Designing a Minibinder Against SdhE

Target, FAD assembly factor SdhE from Granulosicoccus: MNVEAEKLSKLRWRCRRGMRELDQAMRAYLDDHYVAASADEQALFEELQDLQDPDLFKLISGKAKEARYQIILDKMSFTLASRT

Starting binder, 94 residues: SLSLEDMLEKYKDEIDEAERKKIKELYASARKKLDEAFDNNDAKAALDIIRDLVSKAGSSEVIKAIAKEFLEFVSAIFGPEVSEELEELANKLN

Structure prediction before any mutation:
Amino acid sequence: MNVEAEKLSKLRWRCRRGMRELDQAMRAYLDDHYVAASADEQALFEELQDLQDPDLFKLISGKAKEARYQIILDKMSFTLASRT
Amino acid sequence: SLSLEDMLEKYKDEIDEAERKKIKELYASARKKLDEAFDNNDAKAALDIIRDLVSKAGSSEVIKAIAKEFLEFVSAIFGPEVSEELEELANKLN
Repeated sequence: MNVEAEKLSKLRWRCRRGMRELDQAMRAYLDDHYVAASADEQALFEELQDLQDPDLFKLISGKAKEARYQIILDKMSFTLASRT
Repeated sequence: SLSLEDMLEKYKDEIDEAERKKIKELYASARKKLDEAFDNNDAKAALDIIRDLVSKAGSSEVIKAIAKEFLEFVSAIFGPEVSEELEELANKLN
């Protein structure tokens, strides 16, 4: 398995947070946007995966705002809405 | 792939509330340890965690489902390095 496939497998692992809302949002971005994203945006997504679940949930649910993550959070919301 | 919440719902008729609590604690502990093993690229630690889950599964369909899913991630991340050992563990879950 090459280095990019191993990295994607680890990122998929880190999408499993145990909360349905977090799992869905993280997988939506990873599946539809991560590979095509710029290196800077990819690094921001990886920062989001390093957050603790309460902090991540506040950002994904819109209860907290961080301008630097907004491009990723918007893509999560748009992707989830388009799947329904 | 099912969240822990979805797995617990799928098997709700086979587990009581005390068992649900034990399963949630087992999942959290195993996930934390496995996350550290992946961060450290420690295939041996990852295998030990899968062995522990398999040993604790007994006849529990929920714990078997957790072990199978975590085993798949270990296989995907470490590949051939762990494949023989994981195949043996997977057979114990069937």

The target site is rich in positive charge: a helix bearing Lys10, Trp13 and Arg14, a loop from Arg16 to Met19, and another helix starting at Arg20. Binder helices 2 and 4 gather around the target's Trp13. All structures and binding effects here are computed, not measured, and may be mistaken.

1. Q: Binder Glu5, in helix 1, grazes target Gly18, Met19 and Arg20. Glu69, in helix 4, lies against target Arg16 in a salt bridge. Is E5Q with E69D a gain-of-affinity pair?

A: No, predicted affinity is about unchanged, and we keep the starting design. Gln5 still grazes the same residues and Asp69 retains the bridge, which probably explains the tie.

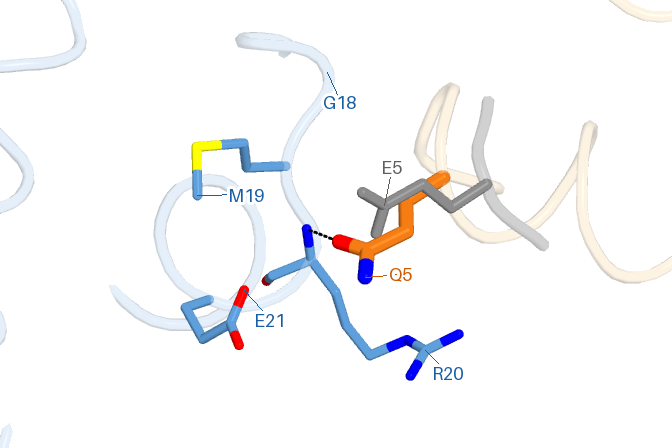
E5Q, with the old side chain gray, the new one orange, and target Gly18, Met19, Arg20 and Glu21 blue. The close-ups each come from a single predicted structure, whose polar contacts are dashed; a bond that most other predictions lack is treated as absent in the text.

2. Q: Binder Phe73, in helix 4, rests on target Arg12, Trp13 and Arg16. True or false: F73D would boost affinity.

A: True, predicted affinity goes up, and this mutant becomes the best design so far. Asp73 still touches Trp13 and forms a salt bridge with Arg16, suggesting that charge pairing suits this spot better than aromatic bulk. Binder Phe70 now lies against Arg16 in place of Glu69, while binder Glu5 and Ala76 gain backbone hydrogen bonds to target Gly18 and Ser9, respectively.

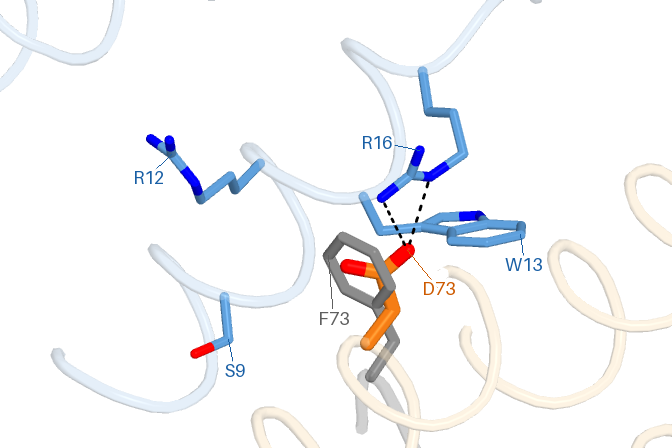
F73D beside target Ser9, Arg12, Trp13 and Arg16.

3. Q: Binder Asp6, in helix 1, pairs with target Arg20, and Glu69 with target Arg16. The binder's loop residue Gly79 brushes target Met1. Would swapping in D6L, E69K and G79I be an upgrade?

A: No, a large predicted downgrade, so we drop it. No reliable bound arrangement emerges. Removing two acidic partners of arginines, and making one positive, is a plausible cause.

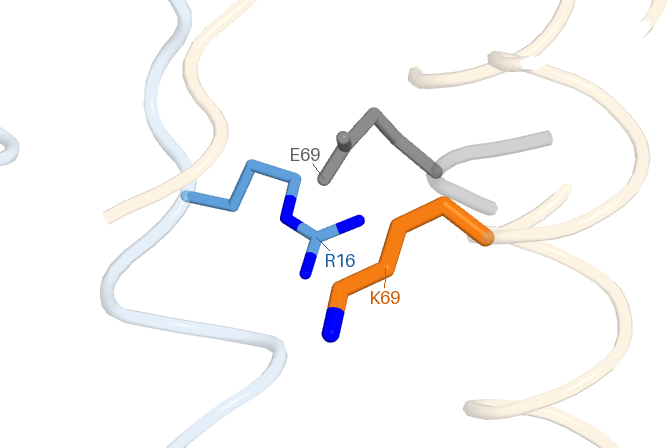
E69K beside target Arg16.

4. Q: Binder Asp48, in helix 3, has no lasting target contact. What do we expect from D48N relative to the best design so far?

A: Likely comparable binding, and we keep Asp48. Asn48 makes no lasting contact either, so this charge seems to matter little.

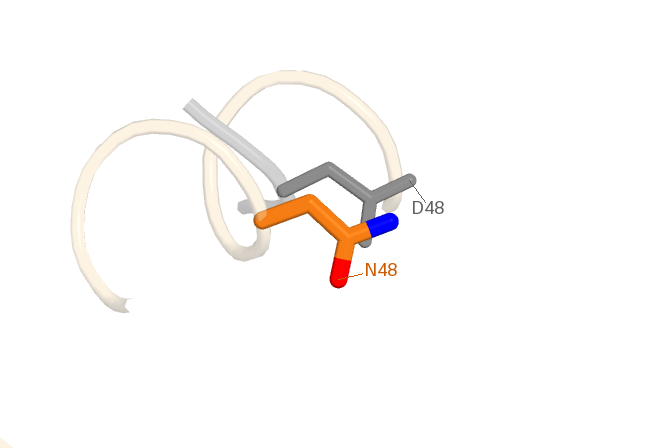
D48N, with no target residue close enough to draw.

5. Q: In binder helix 2, Arg31 and Leu34 press against target Trp13, and Arg31 hydrogen-bonds to the target backbone at Arg16. Ser75, in helix 4, makes no regular contact. Do R31K, L34K and S75I together gain affinity?

A: No, predicted affinity falls sharply, and we discard the mutant. It cannot be placed on the target with confidence. The lysines may spoil the seat for Trp13, though no change is tested alone.

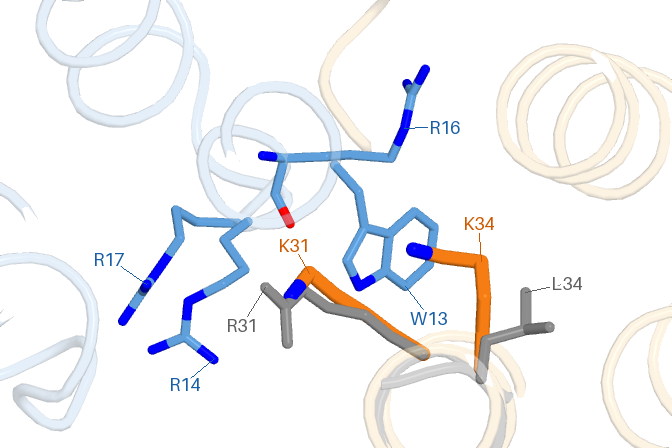
R31K and L34K, laid onto the earlier design's pose, with target Trp13, Arg14, Arg16 and Arg17.

6. Q: Binder Asp39, in helix 2, skims target Arg14, and Phe70, in helix 4, contacts target Trp13 and Arg16. True or false: D39S with F70I would boost affinity.

A: False; modelled affinity goes far down, and neither stays. Ser39 has no stable contact, Ile70 reaches only Trp13, and binder Tyr27 leaves target Gly18. A broad ring may span Trp13 and Arg16 better, but the lost acid could also matter.

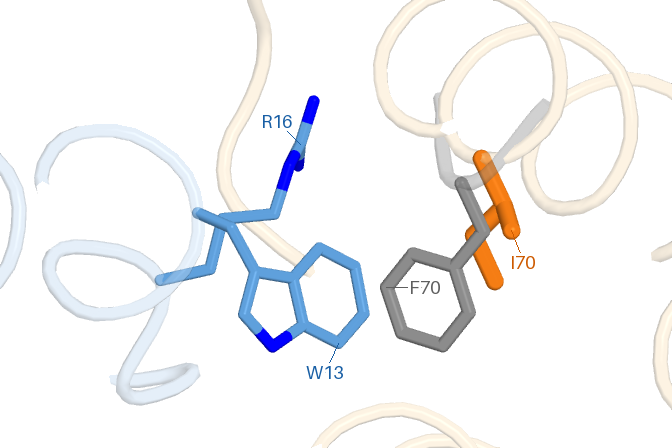
F70I beside target Trp13 and Arg16.

7. Q: Binder Asp35, in helix 2, hydrogen-bonds to target Trp13 and forms a salt bridge with target Arg14. Suppose we swap in D35T. Is that an upgrade?

A: Yes, a predicted upgrade, which we carry forward. Thr35 keeps the hydrogen bond and gives up the bridge. A small neutral polar group apparently suffices, though these contacts do not explain the gain.

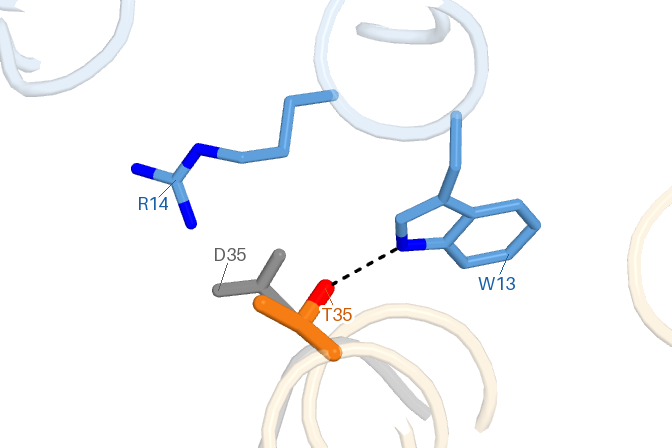
D35T beside target Trp13 and Arg14.

8. Q: Binder Lys92, in helix 5, does not consistently touch the target. What is the expected outcome of K92L?

A: Likely comparable to the best design so far, which stands. Leu92 also stays off the interface, presumably why little happens.

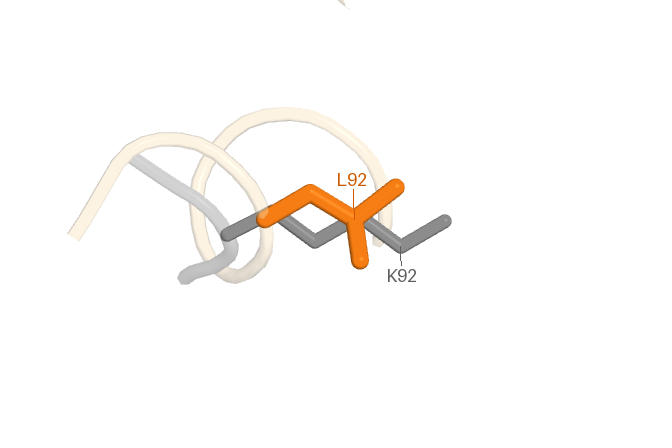
K92L, with no target residue near enough to show.

9. Q: Binder Asp6 pairs with target Arg20, Thr35 bonds to target Trp13, and Asp73 touches that ring while pairing with target Arg16. Do D6E, T35D and D73F together gain affinity?

A: No, they greatly reduce predicted affinity and are dropped. Glu6 touches Arg20 without a salt bridge, Asp35 regains target Arg14, and Phe73 trades its charge pair for its original packing. Binder Tyr27 and Phe70 lose Arg16, and binder Arg31 loses a bond to the Arg14 backbone. Undoing two earlier gains probably contributes.

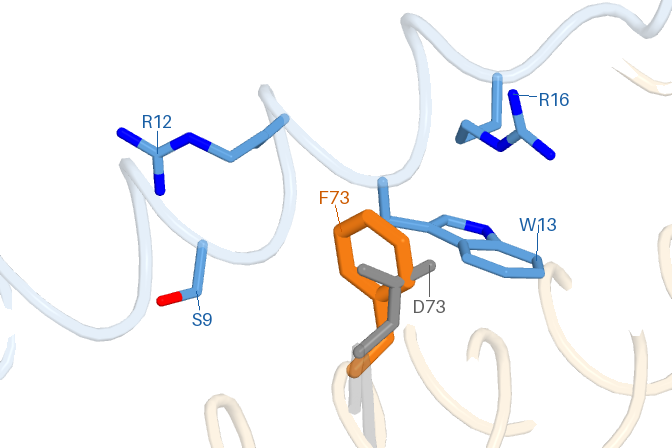
D73F beside target Ser9, Arg12, Trp13 and Arg16.

10. Q: Binder Asp6 lies against target Arg20 in a salt bridge. True or false: D6K would boost affinity.

A: False; computed affinity goes down, so Asp6 stays. Lys6 finds no lasting partner, likely because its positive charge repels the arginine.

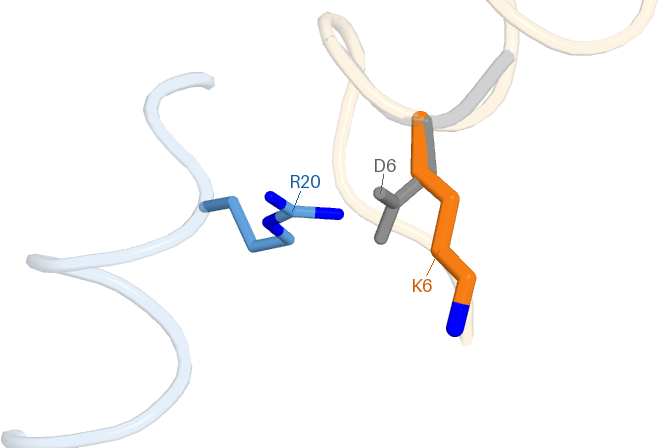
D6K beside target Arg20.

11. Q: Binder Ile63, in helix 4, has no regular target partner. Would swapping in I63L be an upgrade?

A: No, the prediction is more of a wash, and we keep Ile63. Leu63 has no partner either, and the similar hydrophobic side chain seems tolerated.

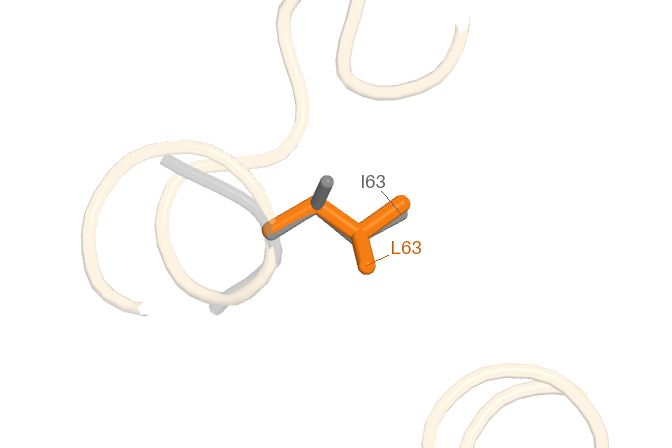
I63L, with no target residue within drawing range.

12. Q: Binder Tyr27, in helix 2, rests on target Arg16 and Gly18, while Asp73 engages target Trp13 and Arg16. What do we expect from Y27L with D73F?

A: Likely impaired binding, so neither is kept. Leu27 loses hold of the target, and Phe73 contacts only target Arg12 and Trp13. Binder Ile66 and Glu69 settle against Arg16, but binder Ser1, Leu2 and Leu4 lose contacts. The missing salt bridge probably hurts; the share due to Y27L is unclear.

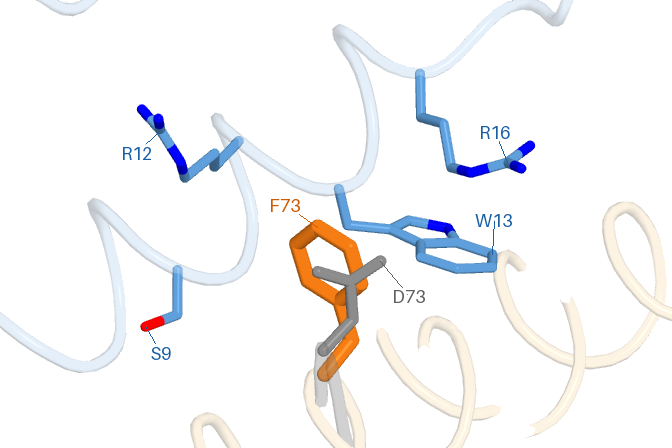
D73F among target Ser9, Arg12, Trp13 and Arg16.

13. Q: Leu2, in the binder's opening loop, makes a backbone hydrogen bond to target Arg16. In helix 4, Glu69 pairs with that arginine and Ile66 has no stable contact. Do L2P, I66T and E69Q together gain affinity?

A: Yes, predicted affinity improves, and all three go forward. Gln69 lies against Arg16 and hydrogen-bonds to it. Pro2 and Thr66 make no lasting contact, and binder Ser1 releases target Arg27. With binder Asp73 supplying the charge, a neutral amide may suit position 69, but we cannot divide the credit.

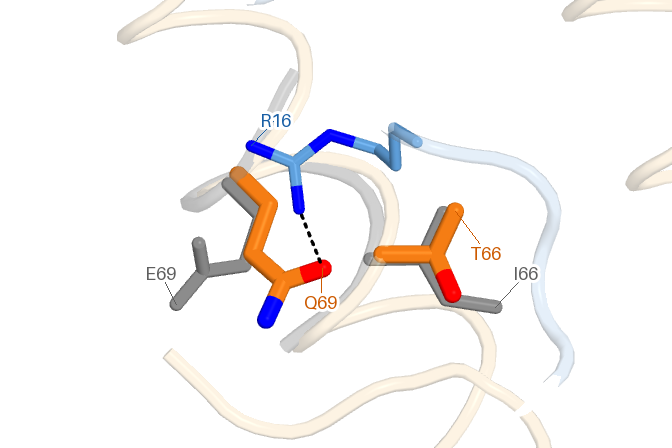
E69Q and I66T with target Arg16.

14. Q: Binder Arg31 leans on target Trp13 and bonds to the target backbone at Arg14 and Arg16, close to the like charge of target Arg17. True or false: R31L would boost affinity.

A: False; predicted affinity drops steeply, and Arg31 stays. Leu31 touches Trp13 and Arg16, but its side chain cannot donate hydrogen bonds. Those bonds apparently outweigh any repulsion from Arg17.

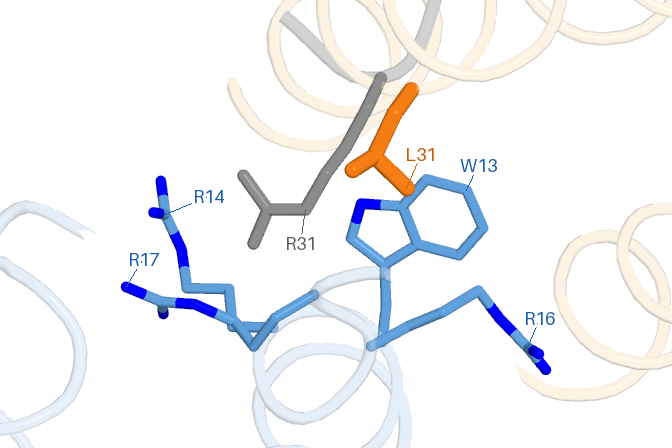
R31L beside target Trp13, Arg14, Arg16 and Arg17.

15. Q: In the binder's loops, Ser3 rests on target Asp23 and Gly79 brushes target Met1. Suppose we swap in S3R and G79K. Is that an upgrade?

A: No, a large predicted downgrade, which we set aside. Arg3 pairs with Asp23 and touches target Arg20, while Lys79 finds no regular partner. Binder Glu5 loses its backbone bond to target Gly18, and Gln69 its packing against target Arg16. The bulky arginine may shift the binder, or position 79 may need glycine's flexibility.

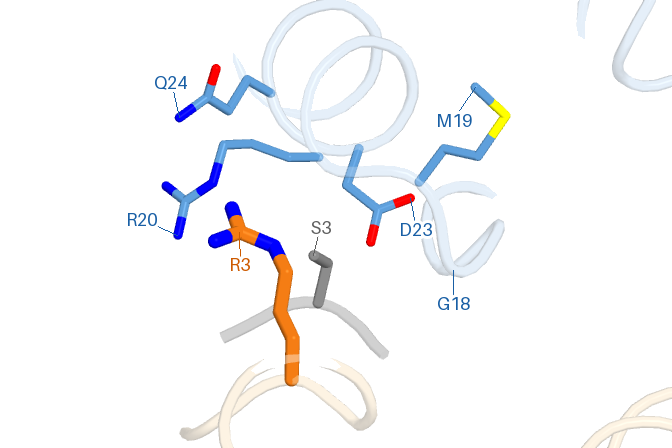
S3R with target Gly18, Met19, Arg20, Asp23 and Gln24.

16. Q: Binder Tyr27 now rests on target Gly18 alone, and Leu86, in helix 5, is off the interface. What do we expect from Y27F with L86V?

A: Likely improved binding, and both are kept. Phe27 covers target Arg17 as well as Gly18, while Val86 makes no lasting contact. Without its hydroxyl the ring may fit the loop better, although Val86 could help indirectly.

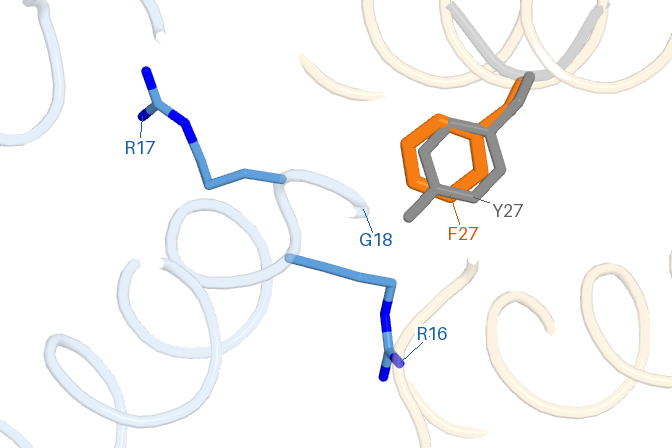
Y27F beside target Arg16, Arg17 and Gly18.

This last mutant is the best overall. It carries L2P, Y27F, D35T, I66T, E69Q, F73D and L86V, and is predicted to bind far better than the start, with a confidently modelled interface.

Final binder: SPSLEDMLEKYKDEIDEAERKKIKELFASARKKLTEAFDNNDAKAALDIIRDLVSKAGSSEVIKATAKQFLEDVSAIFGPEVSEEVEELANKLN

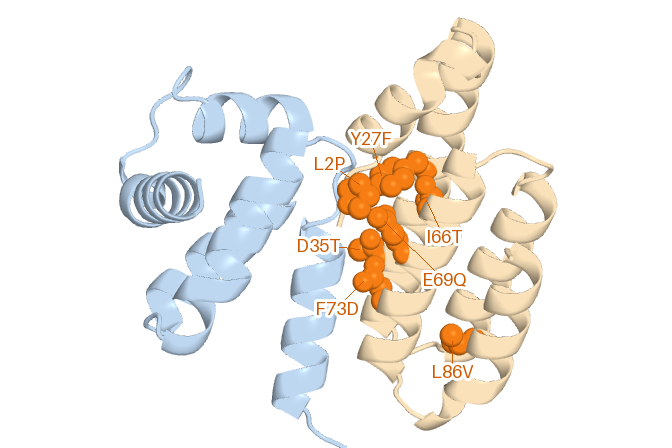
The final complex, with the target pale blue, the binder pale orange, and side chains that differ from the start as orange spheres.

What does this target want? The predictions favor surrounding its Trp13 with the binder's hydrophobic Leu34, Phe38 and Phe70, plus a hydrogen bond from neutral Thr35. They favor aspartates at binder positions 6 and 73, facing target Arg20 and Arg16, and an arginine at 31 to grip the target backbone. Binder Phe27 and Gln69 also appear to suit the target loop, though neither is tested alone.

The predictions argue against lysine at 6 or leucine at 31 and, less certainly, against lysine at 69, losing the rings at 27 and 70, or replacing binder Gly79. Nor do they reward every salt bridge: a mutant that gains one can fare worse, and one that loses one can fare better.